The target is avidin/streptavidin.

Target sequence: MTLIADQNGGLSGQYNSAVGNATDFYNLTGRFDTLPPSDAGISVGWVVTYNNEQRNAHSTATWSGQYFNNSSVETILTQWLLTTSSTQADVWESTLVGHDEFTRAEISG

Starting minibinder sequence: SAWRRVLTIDTMLDHMEAFRDFMRRAVENPGGGYRLSPAERRQLEELMAEFEAIAAKGPRQDRAEVARLYERFVDAMERIFGFIV

Here is the predicted structure of the unmutated complex.
């Protein structure tokens, strides 16, 4: 996953699945707090719709979390929702919930 | 900047618990939005049984065993249901 933060609290980048061949990239968009407390995490959130030029999984994922930098160890701690298209009668079973932790990847450029 | 998901025994088990609950609903409600083949139904039932067995081990959980089951869960979620994790 790539995250690009702008000066106005915008997030952009690309999300790819953690398992299998890295050919499936989806655009992400989100927001972050530009004026966080000095002793707390930076609140962040982003969304991915699993629709690109190659495939459409008819689903949307959202992450809500916080960024931390503890002694040069950067983490993002999140809770997420993953909703797939359903009939209105099946909406109650259409959404998964979970949590993710992210760290910086050591990939140059 | 590039970021990666951290995969620990606990995070993989928590994901599989959510996936297991979804799989159980899909298997128990054949009139729902999913039409499972007999082979897909058997695969999901096997995965759910394997998750229950691994979850019951508690402190004896082996990371490599958990990771192998997690990869099979993620593959089944994508291939059968179209969820990208």
């Amino acid at each position: 996953m790539t995250l690009i933060a702008d000066q106005n609290g915008g997030l952009s980048g690309q999300y790819n699945s953690a398992v299998g061949n890295a050919t499936d990239f989806y655009n992400l968009t989100g927001r972050f707090d530009t004026l966080p407390p000095s002793d707390a995490g930076i609140s962040v959130g982003w969304v991915v719709t699993y629709n690109n030029e190659q495939r459409n999984a008819h689903s949307t994922a959202t992450w809500s979390g916080q960024y931390f930098n503890n002694s040069s160890v950067e983490t993002i701690l999140t809770q997420w929702l993953l909703t797939t298209s359903s009939t209105q009668a099946d909406v109650w079973e259409s959404t998964l919930v979970g949590h993710d932790e992210f760290t910086r990847a050591e990939i140059s450029g | 900047s590039a970021w990666r998901r951290v995969l620990t025994i606990d995070t993989m088990l928590d994901h599989m618990e959510a996936f297991r609950d979804f799989m159980r609903r899909a298997v128990e409600n054949p009139g729902g939005g999913y039409r499972l083949s007999p082979a897909e139904r058997r695969q999901l039932e096997e995965l759910m049984a394997e998750f229950e067995a691994i979850a019951a081990k508690g402190p004896r959980q082996d990371r490599a065993e958990v990771a192998r089951l997690y990869e099979r869960f993620v593959d089944a979620m994508e291939r059968i249901f179209g969820f990208i994790v």

All structures and binding outcomes described here are computed predictions, and none has been measured by experiment.

The first round makes the replacement G33R in the starting design, and the modeled complex suggests that it tightens binding. Glycine, in a binder loop, only grazes target D90. Arginine reaches across to hydrogen-bond with target T84 and the backbone of S85, and lies against S86 and D90. Binder I84 also gains contact with target R55. The long polar side chain probably engages a patch that glycine cannot reach. This variant becomes the incumbent, the best design so far and the basis for further replacements.

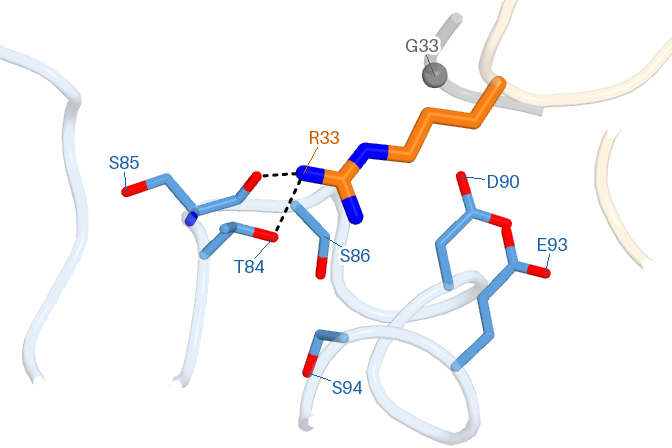
G33R beside target T84, S85, S86 and D90, with the old side chain in gray, the new one in orange and target residues in blue. Only one of the repeated predictions is pictured each time, with dashes for its possible hydrogen bonds; only those that persist from model to model count as bonds in the text.

For the E17R/F19Y/V85H variant of round two, the interface is predicted to bind far better than the incumbent's. At the binder's C-terminus, valine scarcely meets the target, whereas histidine settles against target W63, W80 and L82, hydrogen-bonds to Y50 and bonds through its backbone to Y15. A ring with polar nitrogens seems well matched to this aromatic site. In the binder's first helix, R17 bonds to the backbone of target V97, where glutamate has no lasting contact, and Y19 rests on target L96 as phenylalanine does. This round cannot divide the credit, and all three replacements are carried forward.

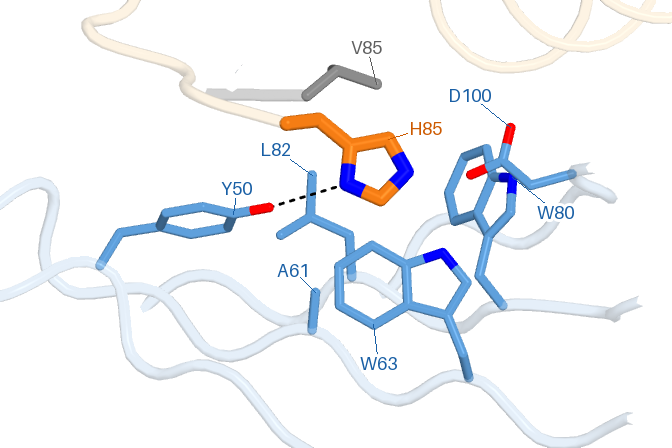
V85H among target Y50, W63, W80 and L82.

If we introduce R33N in round three, we can expect much looser binding. Asparagine touches and hydrogen-bonds to target D90, but gives up arginine's hold on T84, S85 and S86. Hydrogen bonds from binder D10, R17 and H85 to target H99, V97 and Y50, respectively, also disappear, although others form. Polarity alone appears insufficient at position 33 without reach, and R33 stays.

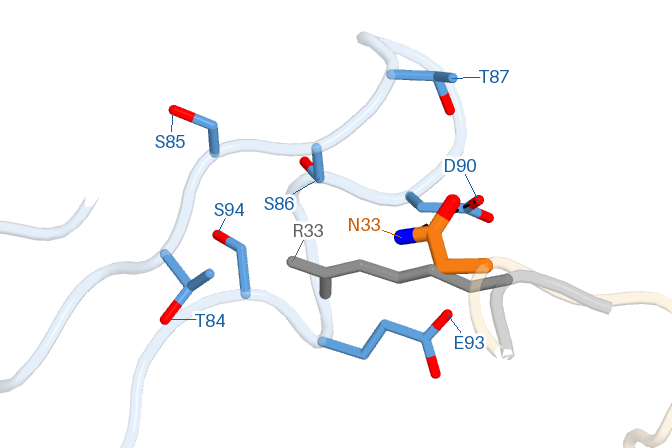
R33N beside target T84, S85, S86 and D90.

In round four, W3E is predicted to weaken binding. The tryptophan belongs to the binder's N-terminal strand and spreads over target M1, L3, Y67, E74 to I76, and F102 to R104. Glutamate keeps the backbone pairing with target M1 and adds a bond to the backbone of L3, but covers only L3 and T103. A smaller, charged group is probably a poor substitute for a broad ring on this partly hydrophobic surface. The incumbent stands.

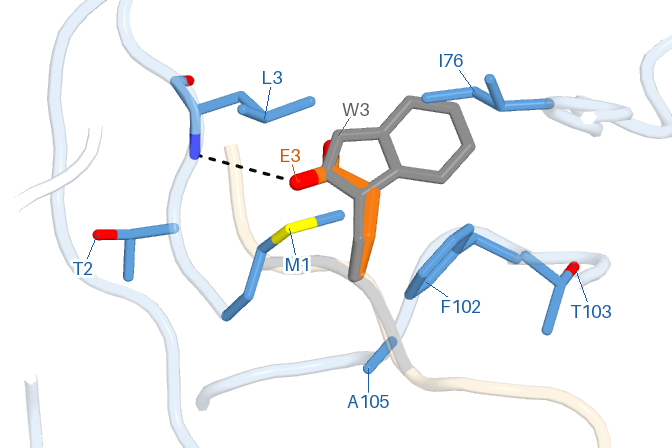
W3E with target M1, L3, I76, F102 and T103.

The affinity of the F83I variant in round five is estimated to be higher than the incumbent's. In the binder's C-terminal loop, phenylalanine touches target L82, T84 and L96, while isoleucine retains only T84. The contacts do not explain the gain, though a more compact hydrophobic group may be easier to accommodate. I83 joins the incumbent.

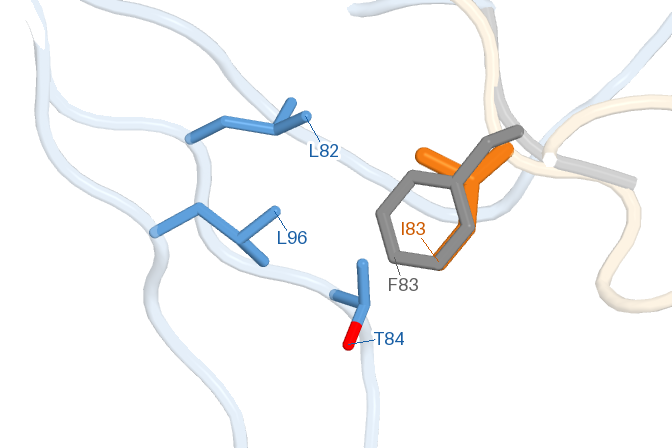
F83I with target L82, T84 and L96.

In round six, the modeled complex suggests that A2E leaves binding about the same. Alanine, in the binder's strand, lies against target A105 and I107. Glutamate loses these contacts, and binder R4 loses its own with A105, but the backbone hydrogen bond from position 2 to A105 persists. The main chain seems to do most of the work here. The incumbent keeps A2.

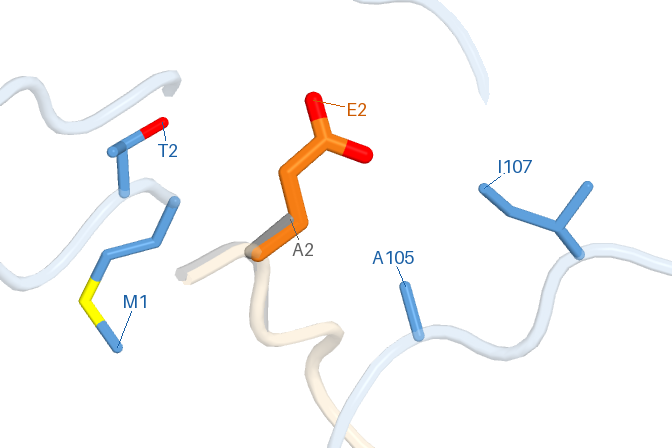
A2E near target M1, T2, A105 and I107.

For the R5N variant of round seven, the interface is predicted to bind much as before. This strand arginine forms a salt bridge with target D100, hydrogen-bonds to Y15 and lies along F102. Asparagine gives up the bridge and the Y15 bond, yet hydrogen-bonds to D100 and touches A18 and F102. Binder H85 gains bonds to target S17 and D100 while losing contact with L82. These exchanges may roughly cancel, and R5 is retained.

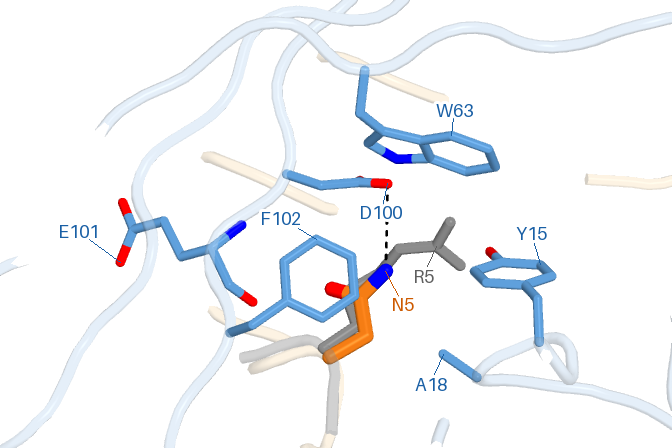
R5N among target Y15, A18, D100 and F102.

If we introduce A2M/R5M/F22H in round eight, the expected result is roughly steady binding. M2 keeps the backbone bond to target A105 and contacts T2 in place of I107. M5 lies against target A18, D100 and F102 without arginine's polar bonds, and H22, in the first helix, preserves contact with target L96. Binder R33 meets target E93 as binder R25 leaves it, and binder H15 parts from target W80. Opposing effects could be hidden, but the salt bridge at position 5 again looks dispensable. None of the three is kept.

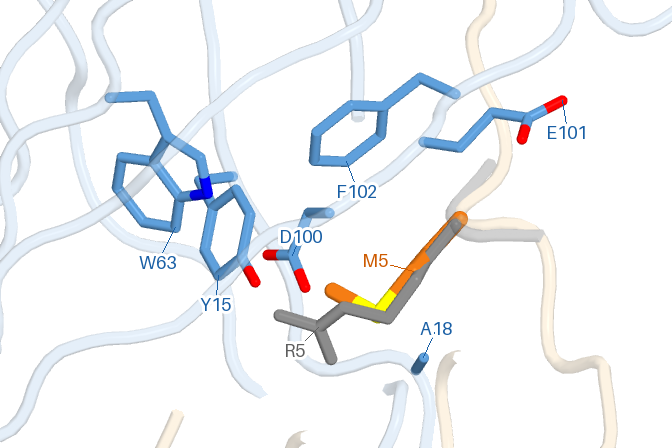
R5M among target Y15, A18, D100 and F102.

In round nine, W3Q/V6K/R25N greatly weakens predicted binding. Glutamine keeps the backbone pairing with target M1, but tryptophan's wide footprint shrinks to R104. K6, just past the binder's strand, gains a salt bridge to target E101 and loses F102. In the first helix, N25 hydrogen-bonds to target E93 but lacks arginine's close fit against W92 and E93. Round four makes the missing tryptophan a likely contributor, although its share is unknown. The incumbent is unchanged.

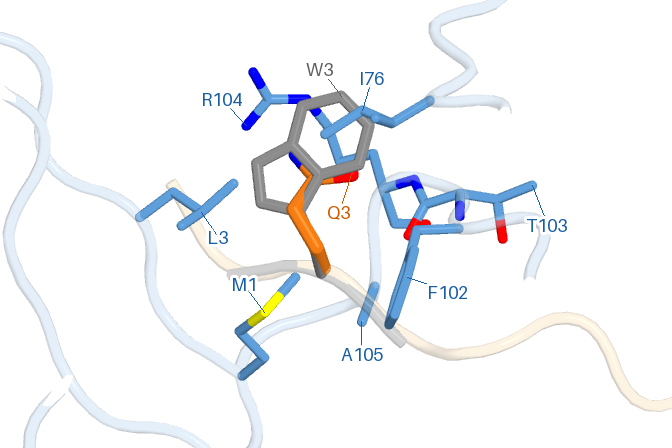
W3Q with target M1, L3, I76, F102 and R104.

The affinity of R4T/D10R/I84P in round ten is estimated to be far below the incumbent's. T4 preserves the strand's backbone bond to target T103 but loses A105. In the first helix, R10 trades a hydrogen bond to target H99 for a salt bridge to E101. In the terminal loop, P84 keeps target Y50 and A57 but loses Y26 and R55. Binder D14 and R17 also lose their bonds to the target backbone. Either a constrained loop or a disturbed helix could contribute, and the set is dropped.

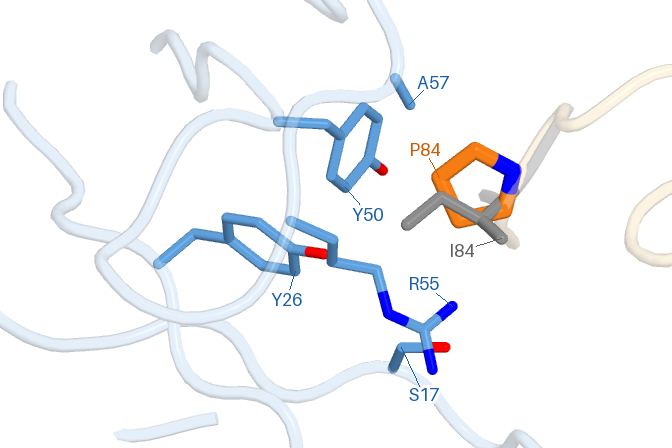
I84P beside target Y26, Y50, R55 and A57.

The modeled complex in round eleven suggests that D10F makes little difference to binding. Aspartate's hydrogen bond to target H99 gives way to a glancing contact from phenylalanine, while binder H15 gains a bond to the H99 backbone. The bond from position 10 therefore seems minor or readily compensated. D10 remains.

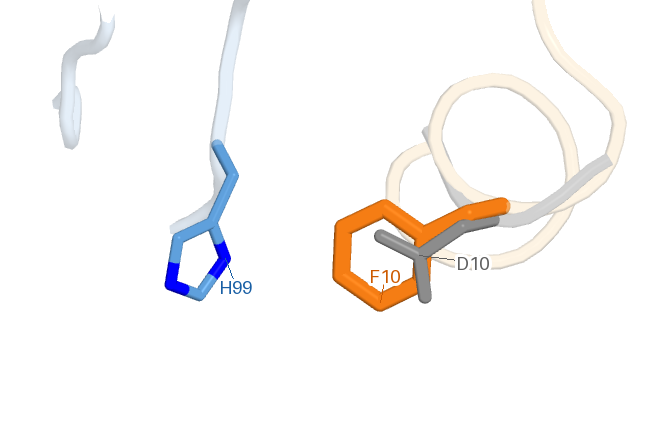
D10F next to target H99.

For the H15W variant of round twelve, the interface is predicted to bind far worse. Both side chains, projecting from the first helix, touch target W80 and hydrogen-bond to D100. The losses lie elsewhere: binder D14 and R17 release the backbone of target H99 and V97, and binder R25 leaves target W92. The larger ring plausibly nudges the helix out of position even as it preserves its own contacts. The incumbent keeps histidine.

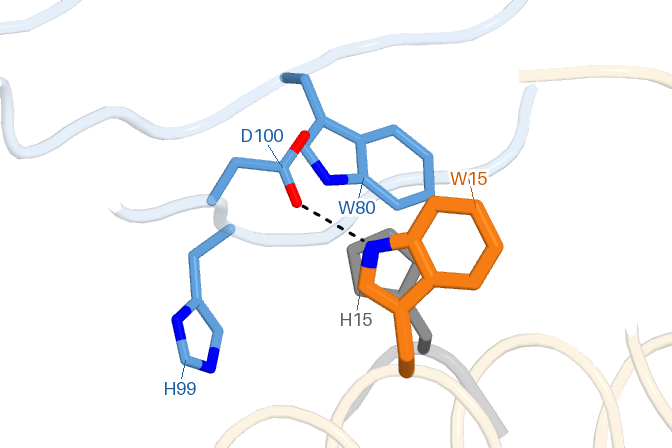
H15W with target W80, H99 and D100.

Introducing A18M/E78Y/I84L in round thirteen gives much looser computed binding. In the first helix, M18 presses on target W80, which alanine only brushes, while binder H15 loses that contact and binder D14 and R17 lose their bonds to the target backbone. In the third helix, Y78 replaces a salt bridge to target R55 with a hydrogen bond and adds contact with V19. L84 exchanges target R55 for V19. Crowding near W80 and the lost charge pair are both possible causes, but neither is isolated. The variant is set aside.

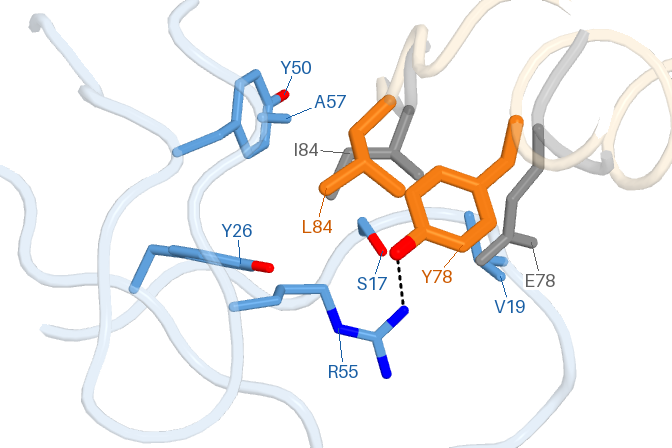
I84L and E78Y near target V19, Y26, Y50, R55 and A57.

In round fourteen, D14Y is predicted to weaken binding sharply. Aspartate, in the first helix, hydrogen-bonds to both the side chain and the backbone of target H99. Tyrosine lies against target G98 and H99 without making either bond, and binder R17 again releases target V97. A small hydrogen-bond acceptor appears to suit this stretch of target strand much better than a bulky ring. D14 stays.

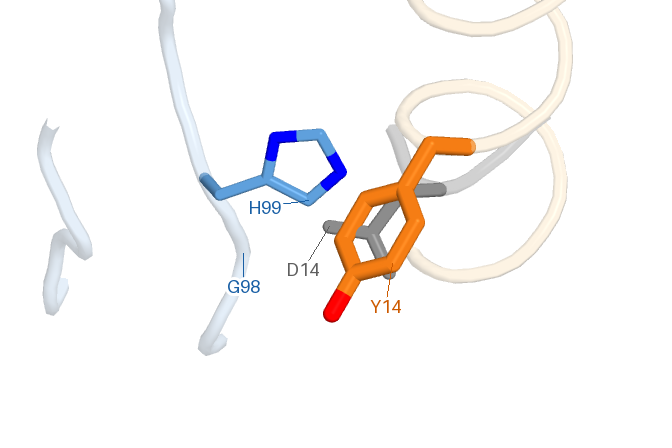
D14Y beside target G98 and H99.

The V6L variant of round fifteen has an estimated affinity close to the incumbent's. Leucine maintains the backbone pairing with target E101 and the contacts with E101 and T103, losing only F102. The position seems to tolerate a slightly larger aliphatic group without profiting from it, and valine is retained.

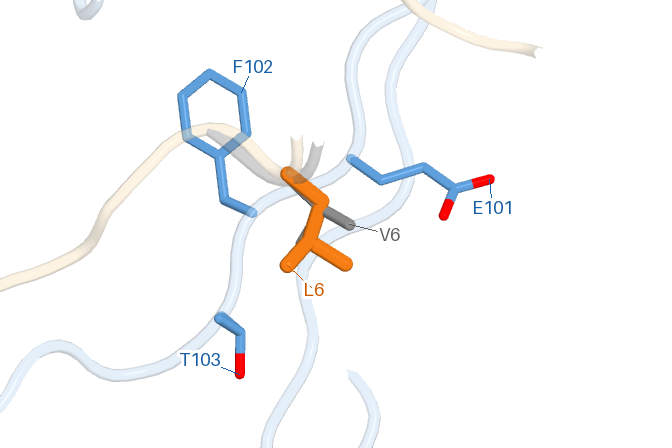
V6L with target E101, F102 and T103.

In round sixteen, the modeled complex suggests that V6Y/V74L/I83S greatly loosens binding. Y6 keeps target E101 and T103 but loses F102. In the third helix, L74 rests against target A18 and V19, where valine only skims V19. S83 loses isoleucine's contact with target T84, and binder R33 loses its hydrogen bond to the same residue. Disruption around T84 is a reasonable explanation, although added bulk at binder positions 6 or 74 may also matter. The incumbent holds.

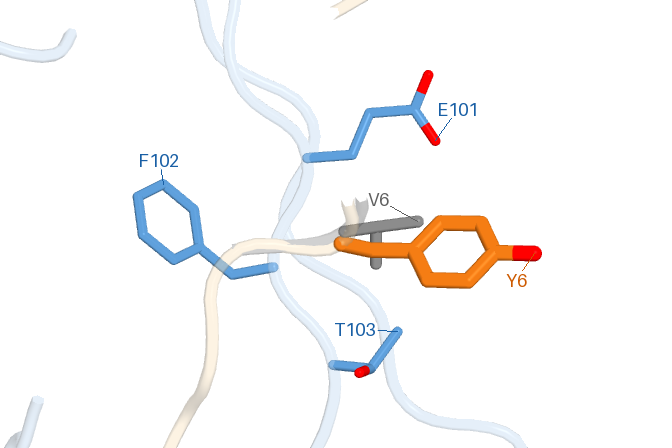
V6Y with target E101, F102 and T103.

For the H85V variant of round seventeen, the interface is predicted to bind worse. Restoring the starting valine removes the hydrogen bonds to target Y15 and Y50 and the snug contact with W63, W80 and L82. This isolates one replacement from round two and supports a contribution from histidine, without showing that it accounts for the whole of that large gain. H85 is kept.

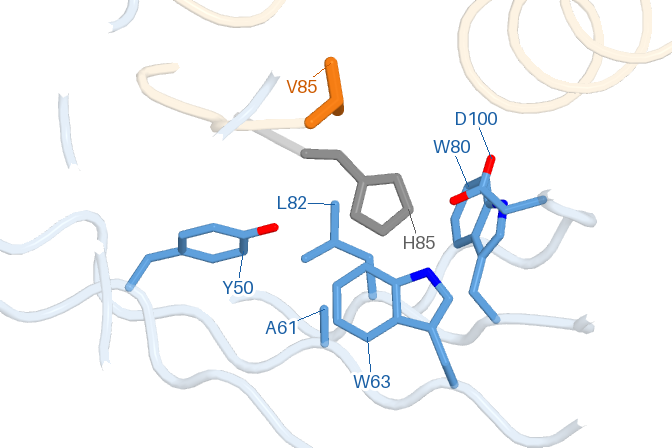
H85V among target Y50, W63, W80 and L82.

If we introduce F22Y in round eighteen, predicted binding stays about level. Either ring rests on target L96, and the only contact lost is between binder R25 and target W92. The added hydroxyl seems to bring no advantage, so F22 remains.

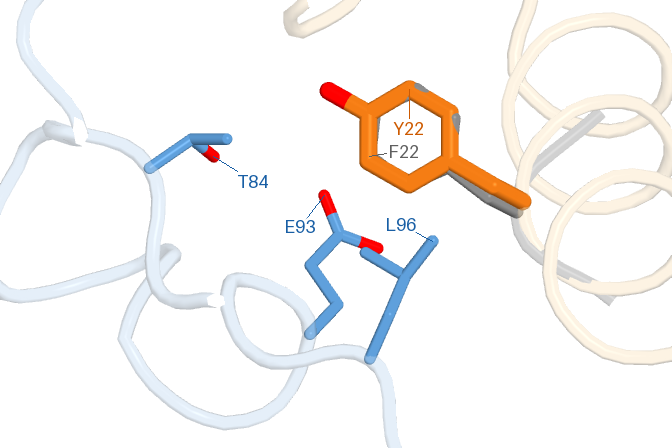
F22Y near target T84, E93 and L96.

In round nineteen, R5K has no appreciable effect on predicted binding. Lysine reproduces the salt bridge to target D100, the hydrogen bond to Y15 and the contact with F102. It also touches target A18, while binder A2 loses its close contact with target A105. Every side chain tried at position 5 lies against target D100 and F102, which may matter more than its charge. The incumbent keeps arginine.

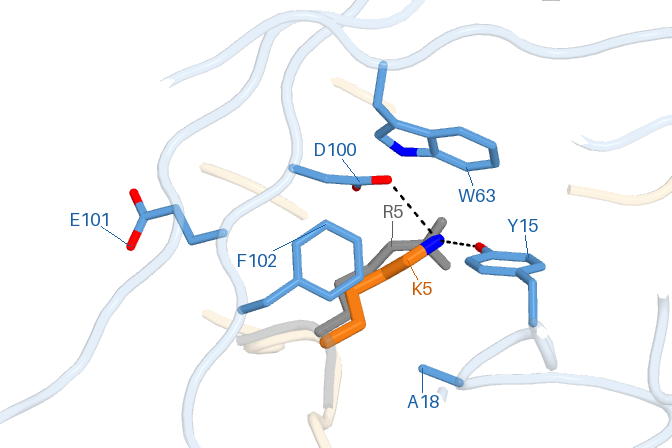
R5K among target Y15, A18, D100 and F102.

The best design overall is the incumbent from round five, which carries E17R/F19Y/G33R/F83I/V85H and is predicted, with a confidently modeled interface, to bind far better than the start.

Final sequence: SAWRRVLTIDTMLDHMRAYRDFMRRAVENPGGRYRLSPAERRQLEELMAEFEAIAAKGPRQDRAEVARLYERFVDAMERIFGIIH

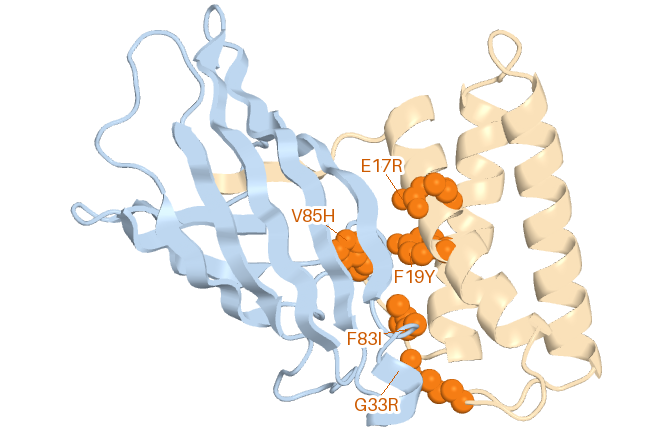
The whole final complex, with the target in pale blue, the binder in pale orange and the side chains that differ from the start as orange spheres.

Against this target, the predictions favor a binder whose N-terminal strand pairs with the target backbone and lays a large aromatic side chain, W3, over the surface around target L3, I76 and F102. In the first helix they favor a small acceptor, D14, facing target H99, and a compact polar ring, H15, beside target W80 and D100. Binder R17 is never varied alone, but every round that loses its bond to target V97 fares far worse, so that bond may signal a well-seated helix.

In the binder's loops, the predictions favor a long hydrogen-bond donor, R33, reaching target T84 and S85, a medium-sized hydrophobic group, I83, against target T84, and a polar aromatic ring, H85, among target Y50, W63 and W80. Keeping binder R25, E78 and I84 is prudent, though the evidence comes only from combined replacements. Binder positions 2, 5, 10 and 22 tolerate some variety, and position 6 accepts leucine. The changes the predictions disfavor are smaller polar residues at position 3, bulky rings at 14 or 15, short side chains at 33 and valine at 85.